The starting design is a 63-residue minibinder with three helices, modelled against a thioredoxin family protein from Betaproteobacteria. Its second helix makes most of the interface, lying against a strand, a helix and a loop of the target. The structures and binding outcomes described here all come from computational prediction, and none has been measured.

Target sequence: MNHAPQGDLAPVTVVCLCAEWCGVCRDYVQAFRQVQERIPHARMIWIDVEDEADLLHPLEVENFPTVLIAVDGRPRFFGPLRPQLETLERLIRAQMTAADPSPLSDRSVSELADRILAAKART

Starting binder sequence: GDDDEDEARRRRYLEILKALVEEYRKNGDSDAIFLKAAKYYQELMRRFGDEEAYYEFTKMFLP

Computed backbone of the complex, before any changes:
Amino acid sequence: MNHAPQGDLAPVTVVCLCAEWCGVCRDYVQAFRQVQERIPHARMIWIDVEDEADLLHPLEVENFPTVLIAVDGRPRFFGPLRPQLETLERLIRAQMTAADPSPLSDRSVSELADRILAAKART
Amino acid sequence: GDDDEDEARRRRYLEILKALVEEYRKNGDSDAIFLKAAKYYQELMRRFGDEEAYYEFTKMFLP
């Protein structure tokens, strides 16, 4: 039994863009962990935007937390979301079961997703 | 002008979101309705910063 997938077959990647100075973000770490426990196949990535500012440039992110959800490396959702446990879990599960999964067409978001996935694969 | 067209689009997207939320609450737990609502929600937030969209979207989690 192969436990702990290596991440190369993770169908859903969930990125939370946050800053340490944001109290909402700090309060949501437990919710993020709980979602990971409930959906073990989802790859949950936490990005501190001050530490990773080069990844975000030139895309402007105006609100934190902001959530990116990608399926098979293609973004399906990108926008501000207070990561409430129920909202985030519901959204992720719906993306996993979508009958007609159309990715976002915004190229800047796709490029951001590519940069994040590449950077986190190399660490 | 372009500002007038953007405001009209924002209002239309918000009306669509409201209708999707109402339909979701009446029929419950449809993934298709939920995902469509989520797409309108993120467009409203990203393009317009529409705070009413946040309020509407959270209604999908009320009993």

Along the binder's second helix, Asp31 forms a salt bridge with target Arg90, while Phe34 and Leu35 rest against the target helix around Ala94. Binder Ala38, Tyr41, Gln42 and Met45 cover the target strand from Phe77 to Pro80, and binder Arg46 pairs with target Asp106. From the binder's other helices, Tyr24 and Phe61 also reach target Arg90.

Trial 1 mutates binder arginine 11 to glutamate and glutamine 42 to serine, and the result is predicted to bind much more tightly. Position 11, in the first helix, has no lasting target contact either way. Gln42 lay against target Phe77 and Phe78, whereas Ser42 hydrogen-bonds to the Phe78 backbone and touches Leu104. Binder Arg46 also gains packing against target Leu59 and Asp106. A short polar side chain plausibly fits better beside the strand, although neither mutation is tested alone. Both carry forward into the parent sequence, the running best on which each trial builds.

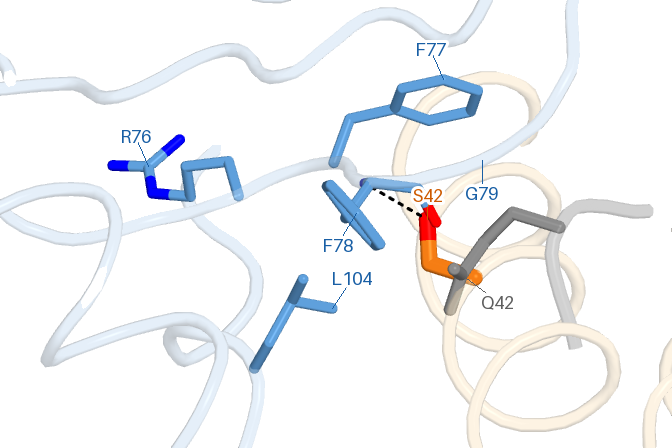
Glutamine 42 to serine beside target Phe77, Phe78 and Leu104, with the old side chain gray, the new one orange and target residues blue. Dashes in these pictures mark polar contacts in a single prediction; the description keeps to bonds found in a majority of the models.

Trial 2 changes glutamate 43 to glutamine, and predicted affinity stays about the same. Glu43, in the second helix, hydrogen-bonds to the backbone and side chain of target Ser105, while Gln43 only grazes Leu104 and Ser105. Those bonds seem to add little, perhaps because water can replace them. The parent sequence keeps glutamate.

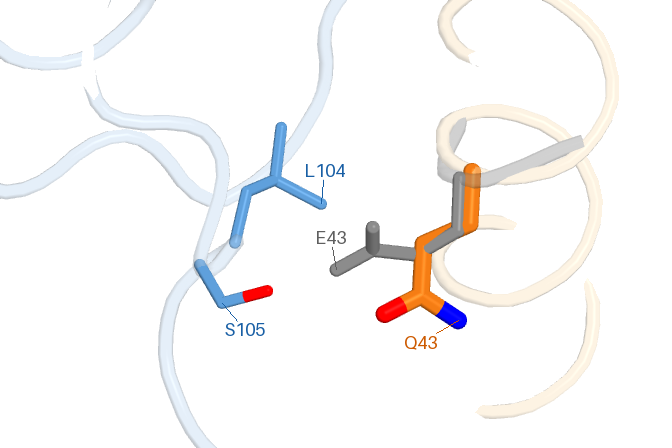
Glutamate 43 to glutamine near target Leu104 and Ser105.

Trial 3 combines phenylalanine 34 to tyrosine with leucine 62 to phenylalanine, and predicted affinity is much lower. Tyr34 keeps contact with target Arg90 and Leu91 but loses Ala94. In the binder's tail, Phe62 leans on target Arg82, which Leu62 hardly reached. A hydroxyl may be unwelcome in the largely nonpolar surroundings of position 34, but the two effects cannot be separated.

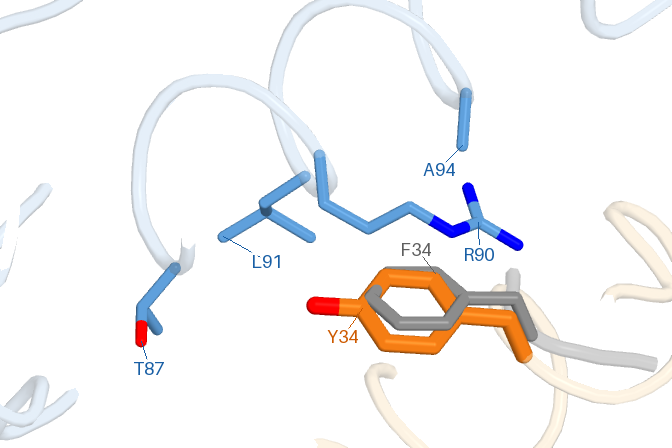
Phenylalanine 34 to tyrosine among target Thr87, Arg90, Leu91 and Ala94.

In trial 4, leucine 35 to isoleucine and tyrosine 41 to histidine make the design far less likely to bind, by the model. Ile35 retains leucine's contacts with target Ala94, Gln95 and Pro101 and adds Ala98. His41 stays against target Phe77 and touches Gly79, but lacks tyrosine's hydrogen bond to the Pro80 backbone. That lost bond could be responsible, as could isoleucine's branching near the backbone, which suits helices less well.

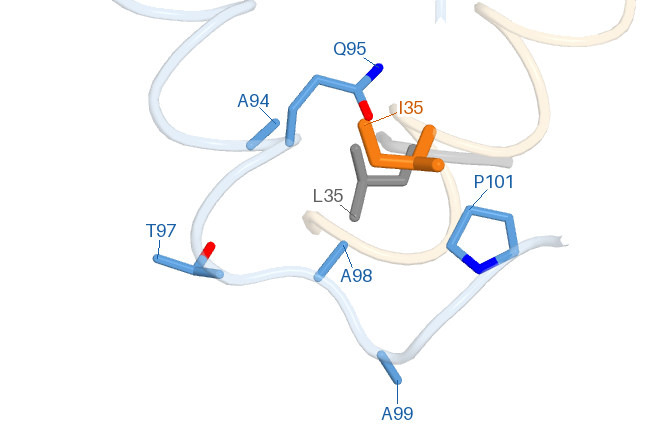
Leucine 35 to isoleucine beside target Ala94, Gln95, Ala98 and Pro101.

Trial 5 mutates aspartate 31 to phenylalanine, and the variant is predicted to bind much more weakly. Asp31 formed a salt bridge with target Arg90; with Phe31, the model cannot place the binder reliably. The likely explanation is that a bulky, uncharged ring both removes the charge pairing and crowds the target helix.

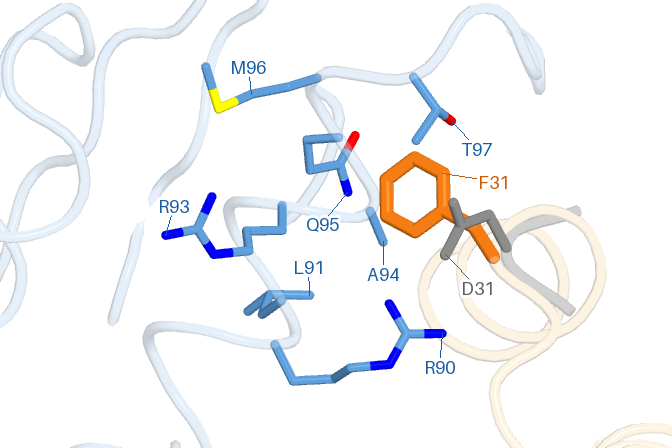
Aspartate 31 to phenylalanine, overlaid on the parent pose, near target Arg90, Ala94 and Thr97.

Trial 6, leucine 62 to methionine, leaves predicted affinity essentially unchanged. Both side chains merely brush target Arg82, so exchanging one nonaromatic hydrophobic residue for another appears to matter little at this edge. Leucine stays in the parent sequence.

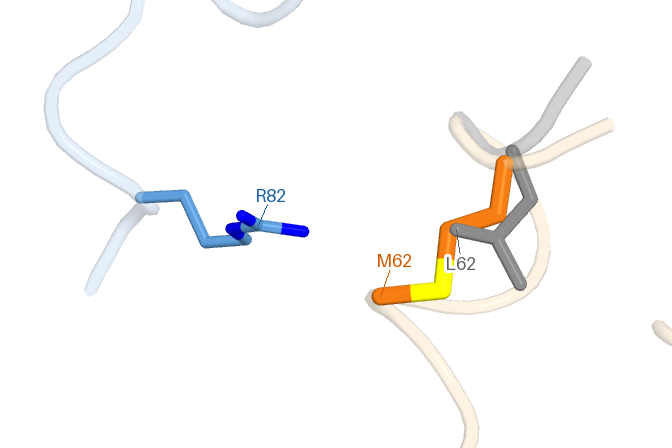
Leucine 62 to methionine next to target Arg82.

Trial 7 pairs glutamate 43 to methionine with leucine 62 to arginine, and by the model binding becomes far less likely. No dependable arrangement emerges, so there are no new contacts to read. Methionine cannot reproduce glutamate's bonds to target Ser105, though trial 2 suggests these are dispensable. Repulsion between binder Arg62 and target Arg82 is another possibility, untested on its own.

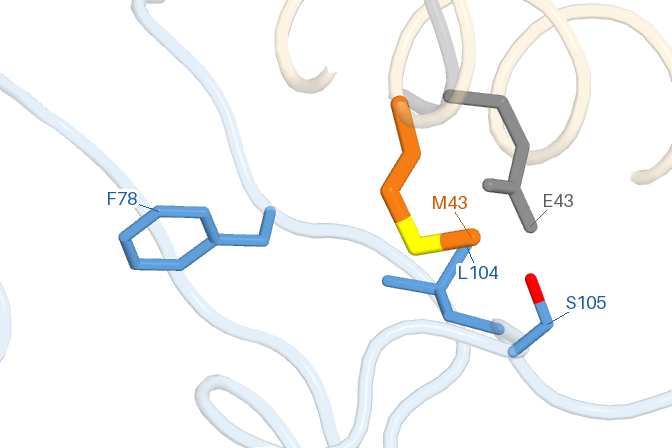
Glutamate 43 to methionine, overlaid on the parent pose, with target Phe78, Leu104 and Ser105.

Trial 8 changes lysine 39 to glutamate and tyrosine 54 to arginine, and predicted affinity is lower. In the second helix, Lys39 hydrogen-bonded to target Ser102, which Glu39 scarcely reaches. In the third, Arg54 preserves tyrosine's contact with target Pro80 and adds a hydrogen bond to target Asn63. The new bond apparently fails to offset the cost, which could come from either position.

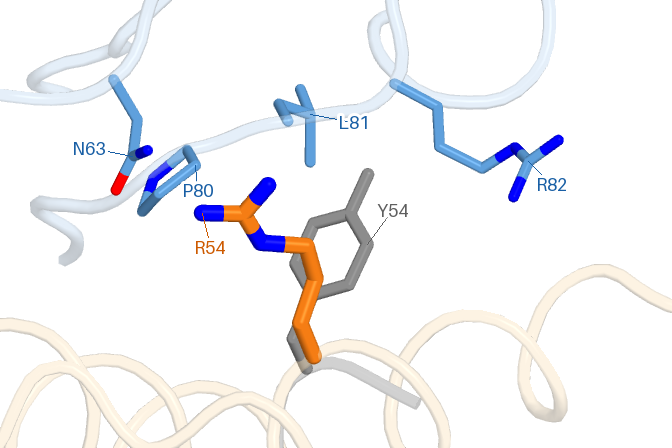
Tyrosine 54 to arginine near target Asn63, Pro80 and Arg82.

With arginine 46 to tyrosine and phenylalanine 61 to histidine, the trial 9 design is predicted to bind more weakly. Tyr46 keeps arginine's packing partners, including target Leu59, Phe78 and Val109, and its hydrogen bond to Ser108, but the salt bridge with Asp106 disappears. His61 still touches target Thr87 but no longer Arg90. Either the missing charge or the smaller, more polar ring at 61 could account for the drop.

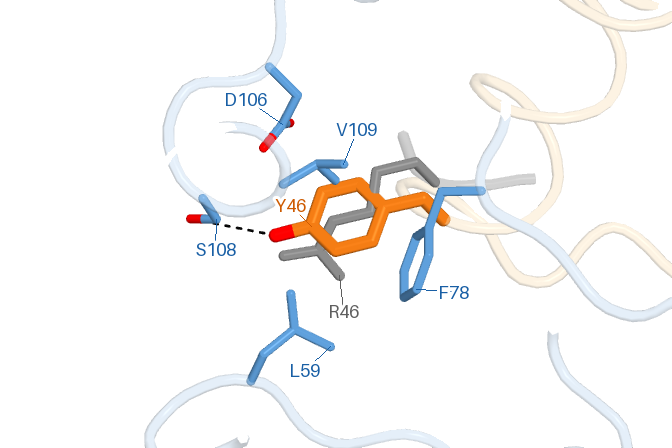
Arginine 46 to tyrosine among target Leu59, Phe78, Asp106, Ser108 and Val109.

Trial 10 mutates leucine 35 to tyrosine, and predicted affinity is far lower. Tyr35 gives up leucine's contacts with target Ala94 and Pro101, lying against Gln95, Ala98 and Asp100 and hydrogen-bonding to the backbones of Asp100 and Ser102. Binder Lys39 shifts its bond from the side chain of target Ser102 to the backbone. Leucine's nonpolar fit seems to be worth more here than extra hydrogen bonds to a loop.

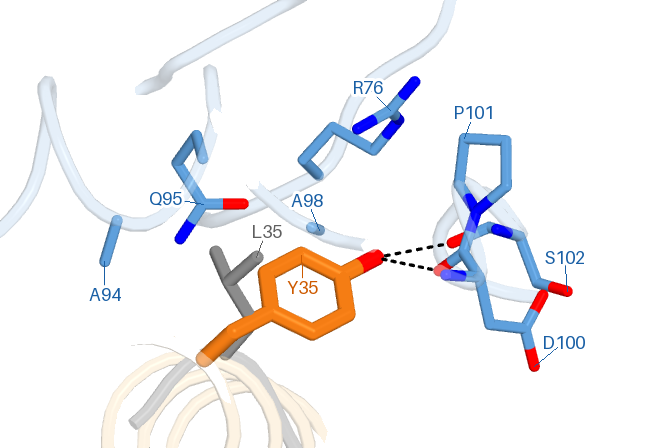
Leucine 35 to tyrosine with target Ala94, Gln95, Ala98, Asp100 and Ser102.

In trial 11, phenylalanine 34 to lysine leaves the design much less likely to bind, by the model. Phe34 sat against target Arg90, Leu91 and Ala94. The binder now docks differently, with Lys34 bonding to the backbone of target Ser102 and touching Leu104. A positive charge is probably poorly tolerated on a nonpolar patch beside an arginine.

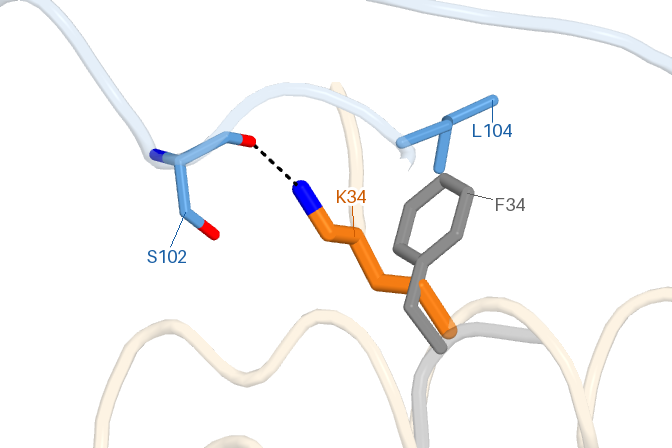
Phenylalanine 34 to lysine near target Ser102 and Leu104, with the parent binder overlaid on the variant's pose.

Trial 12 combines aspartate 29 to glycine with arginine 47 to glutamate, and the design is predicted to bind about as tightly as before. Position 29, in the loop before the second helix, only skims target Arg90 with either residue. Arg47, in that helix, had a marginal contact with target Ser105 that Glu47 lacks. Neither side chain seems to contribute much, and neither mutation is kept.

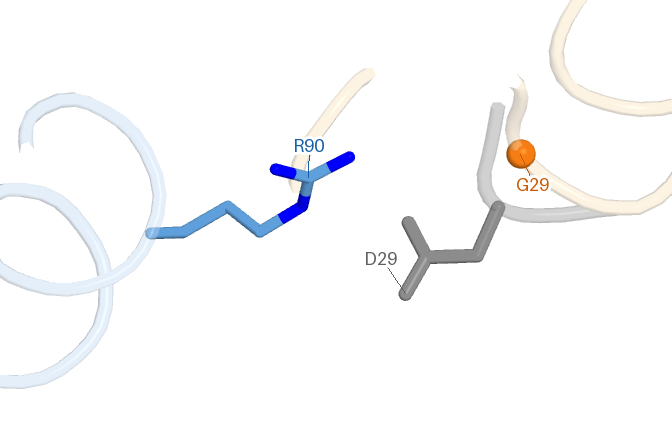
Aspartate 29 to glycine beside target Arg90.

Trial 13 changes alanine 38 to leucine, giving much lower predicted affinity. Ala38 touched target Phe77, and Leu38 reaches Leu81 and Leu91 as well. Elsewhere, however, binder Lys39 loses its bond to target Ser102, and binder Phe61 comes away from target Arg90. The larger side chain may act as a wedge in the middle of the interface, gaining local contact while disturbing the fit around it.

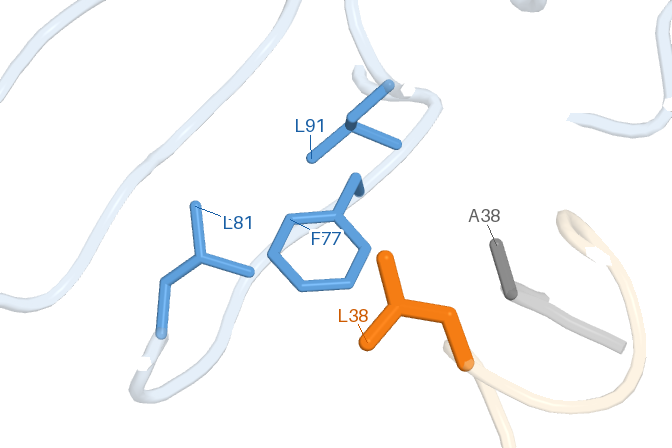
Alanine 38 to leucine facing target Phe77, Leu81 and Leu91.

Trial 14 mutates phenylalanine 34 to leucine, and the design is predicted to bind more tightly. Leu34 stays against target Arg90 and Leu91 without reaching Ala94. The backbone of binder Asp29 gains a hydrogen bond to target Arg90, while binder Thr58 loses its packing against target Arg82. A smaller side chain that remains nonpolar may leave Arg90 room to settle against the binder's loop. Leu34 joins the parent sequence.

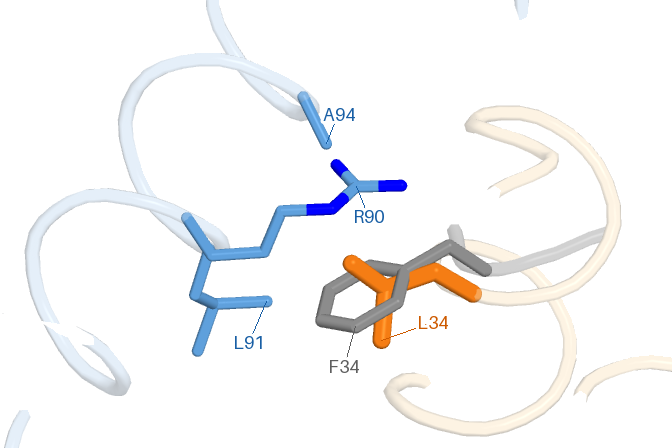
Phenylalanine 34 to leucine beside target Arg90, Leu91 and Ala94.

Trial 15 introduces leucine 35 to histidine and lysine 39 to glutamate, and the model finds binding far less likely. Leu35 lay against target Ala94, Gln95 and Ala98, and Lys39 bonded to target Ser102, but the variant has no trustworthy placement. Putting a polar ring on that surface while reversing the neighboring charge plausibly destabilizes this region, though each mutation's share is unknown.

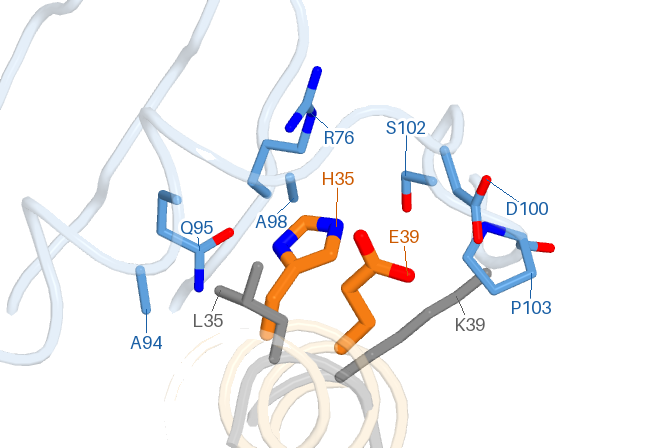
Leucine 35 to histidine and lysine 39 to glutamate near target Ala94, Gln95, Ala98 and Ser102.

In trial 16, lysine 39 to tyrosine and methionine 45 to arginine leave predicted affinity about level. Tyr39 trades lysine's hydrogen bond for packing against target Ser102 and Leu104. Arg45 keeps methionine's contact with target Pro80 and bonds to target Asn63. Meanwhile target Arg90 loses its interactions with binder Asp29, Asp31 and Phe61. Gains and losses may cancel, and the parent sequence is unchanged.

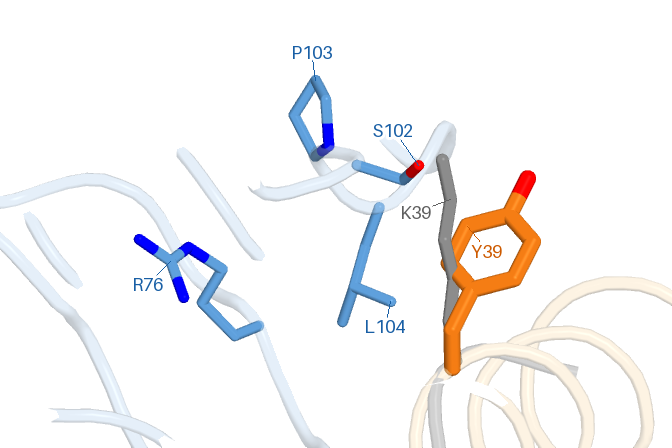
Lysine 39 to tyrosine with target Arg76, Ser102, Pro103 and Leu104.

Trial 17 couples methionine 45 to arginine with tyrosine 55 to glutamate, and the design is about equally likely to bind, by the model. Arg45 again touches target Pro80 and bonds to target Asn63, while position 55, in the third helix, makes no consistent contact before or after. Binder Tyr54 and Thr58 gain packing against target Leu81 and Arg82, respectively. The contacts do not explain why these additions bring no benefit, and neither mutation is retained.

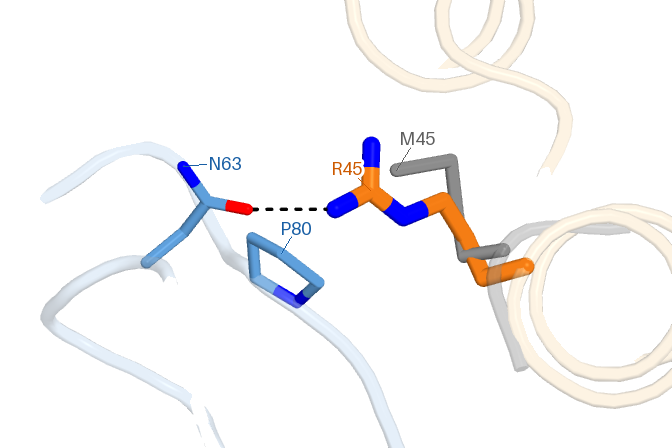
Methionine 45 to arginine near target Asn63 and Pro80.

Trial 18 changes aspartate 29 to glycine and threonine 58 to serine, with little change in predicted affinity. Gly29 preserves the hydrogen bond to target Arg90, as is reasonable for a bond made by the backbone. In the third helix, Ser58 rests against target Arg82, which Thr58 only grazed, and binder Phe57 gains contact with target Leu81. These adjustments appear minor, and the parent sequence stands.

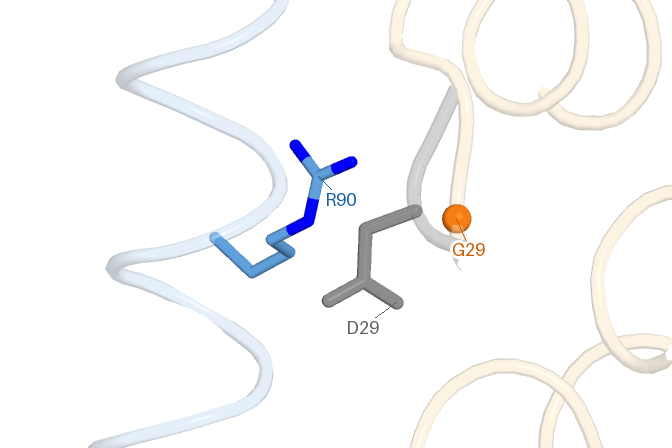
Aspartate 29 to glycine next to target Arg90.

The best design overall comes from trial 14 and carries arginine 11 to glutamate, phenylalanine 34 to leucine and glutamine 42 to serine. It is predicted to bind much more tightly than the starting design, and its interface is modelled with confidence.

Final binder sequence: GDDDEDEARRERYLEILKALVEEYRKNGDSDAILLKAAKYYSELMRRFGDEEAYYEFTKMFLP

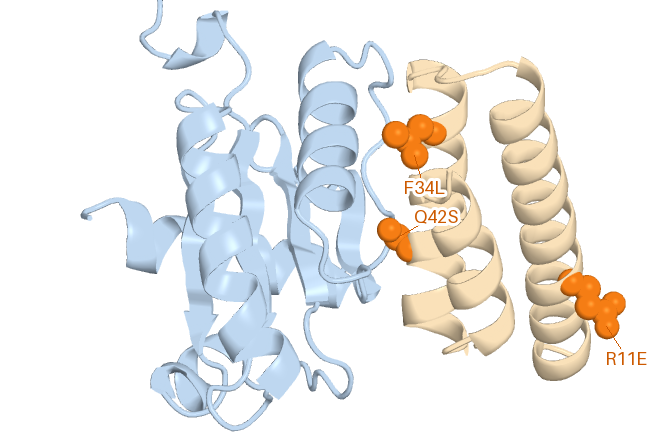
The whole final complex, with the target pale blue, the binder pale orange and side chains that differ from the start as orange spheres.

Against this target, the predictions favor a closely fitting second helix with small side chains at its center: alanine at 38 against target Phe77, and probably serine at 42 bonding to the Phe78 backbone. They favor leucine at binder positions 34 and 35, covering the target helix, and aspartate at 31 opposite target Arg90. On the weaker evidence of paired mutations, they also support keeping binder Tyr41 for the target's Pro80 backbone, Arg46 for target Asp106, and Phe61 for target Thr87 and Arg90. Binder positions 29, 39, 43, 45, 47, 55, 58 and 62 each tolerate at least one substitution, mostly in pairs, without a predicted gain.

The changes to avoid, by the model, are added bulk at 38, an aromatic ring at 31 or 35, and a positive charge at 34. Tyrosine at 34 and glutamate at 39 are also suspect, though neither is tested alone. Extra contacts at one position offer no assurance of higher predicted affinity, especially when they disturb the fit of the rest of the binder.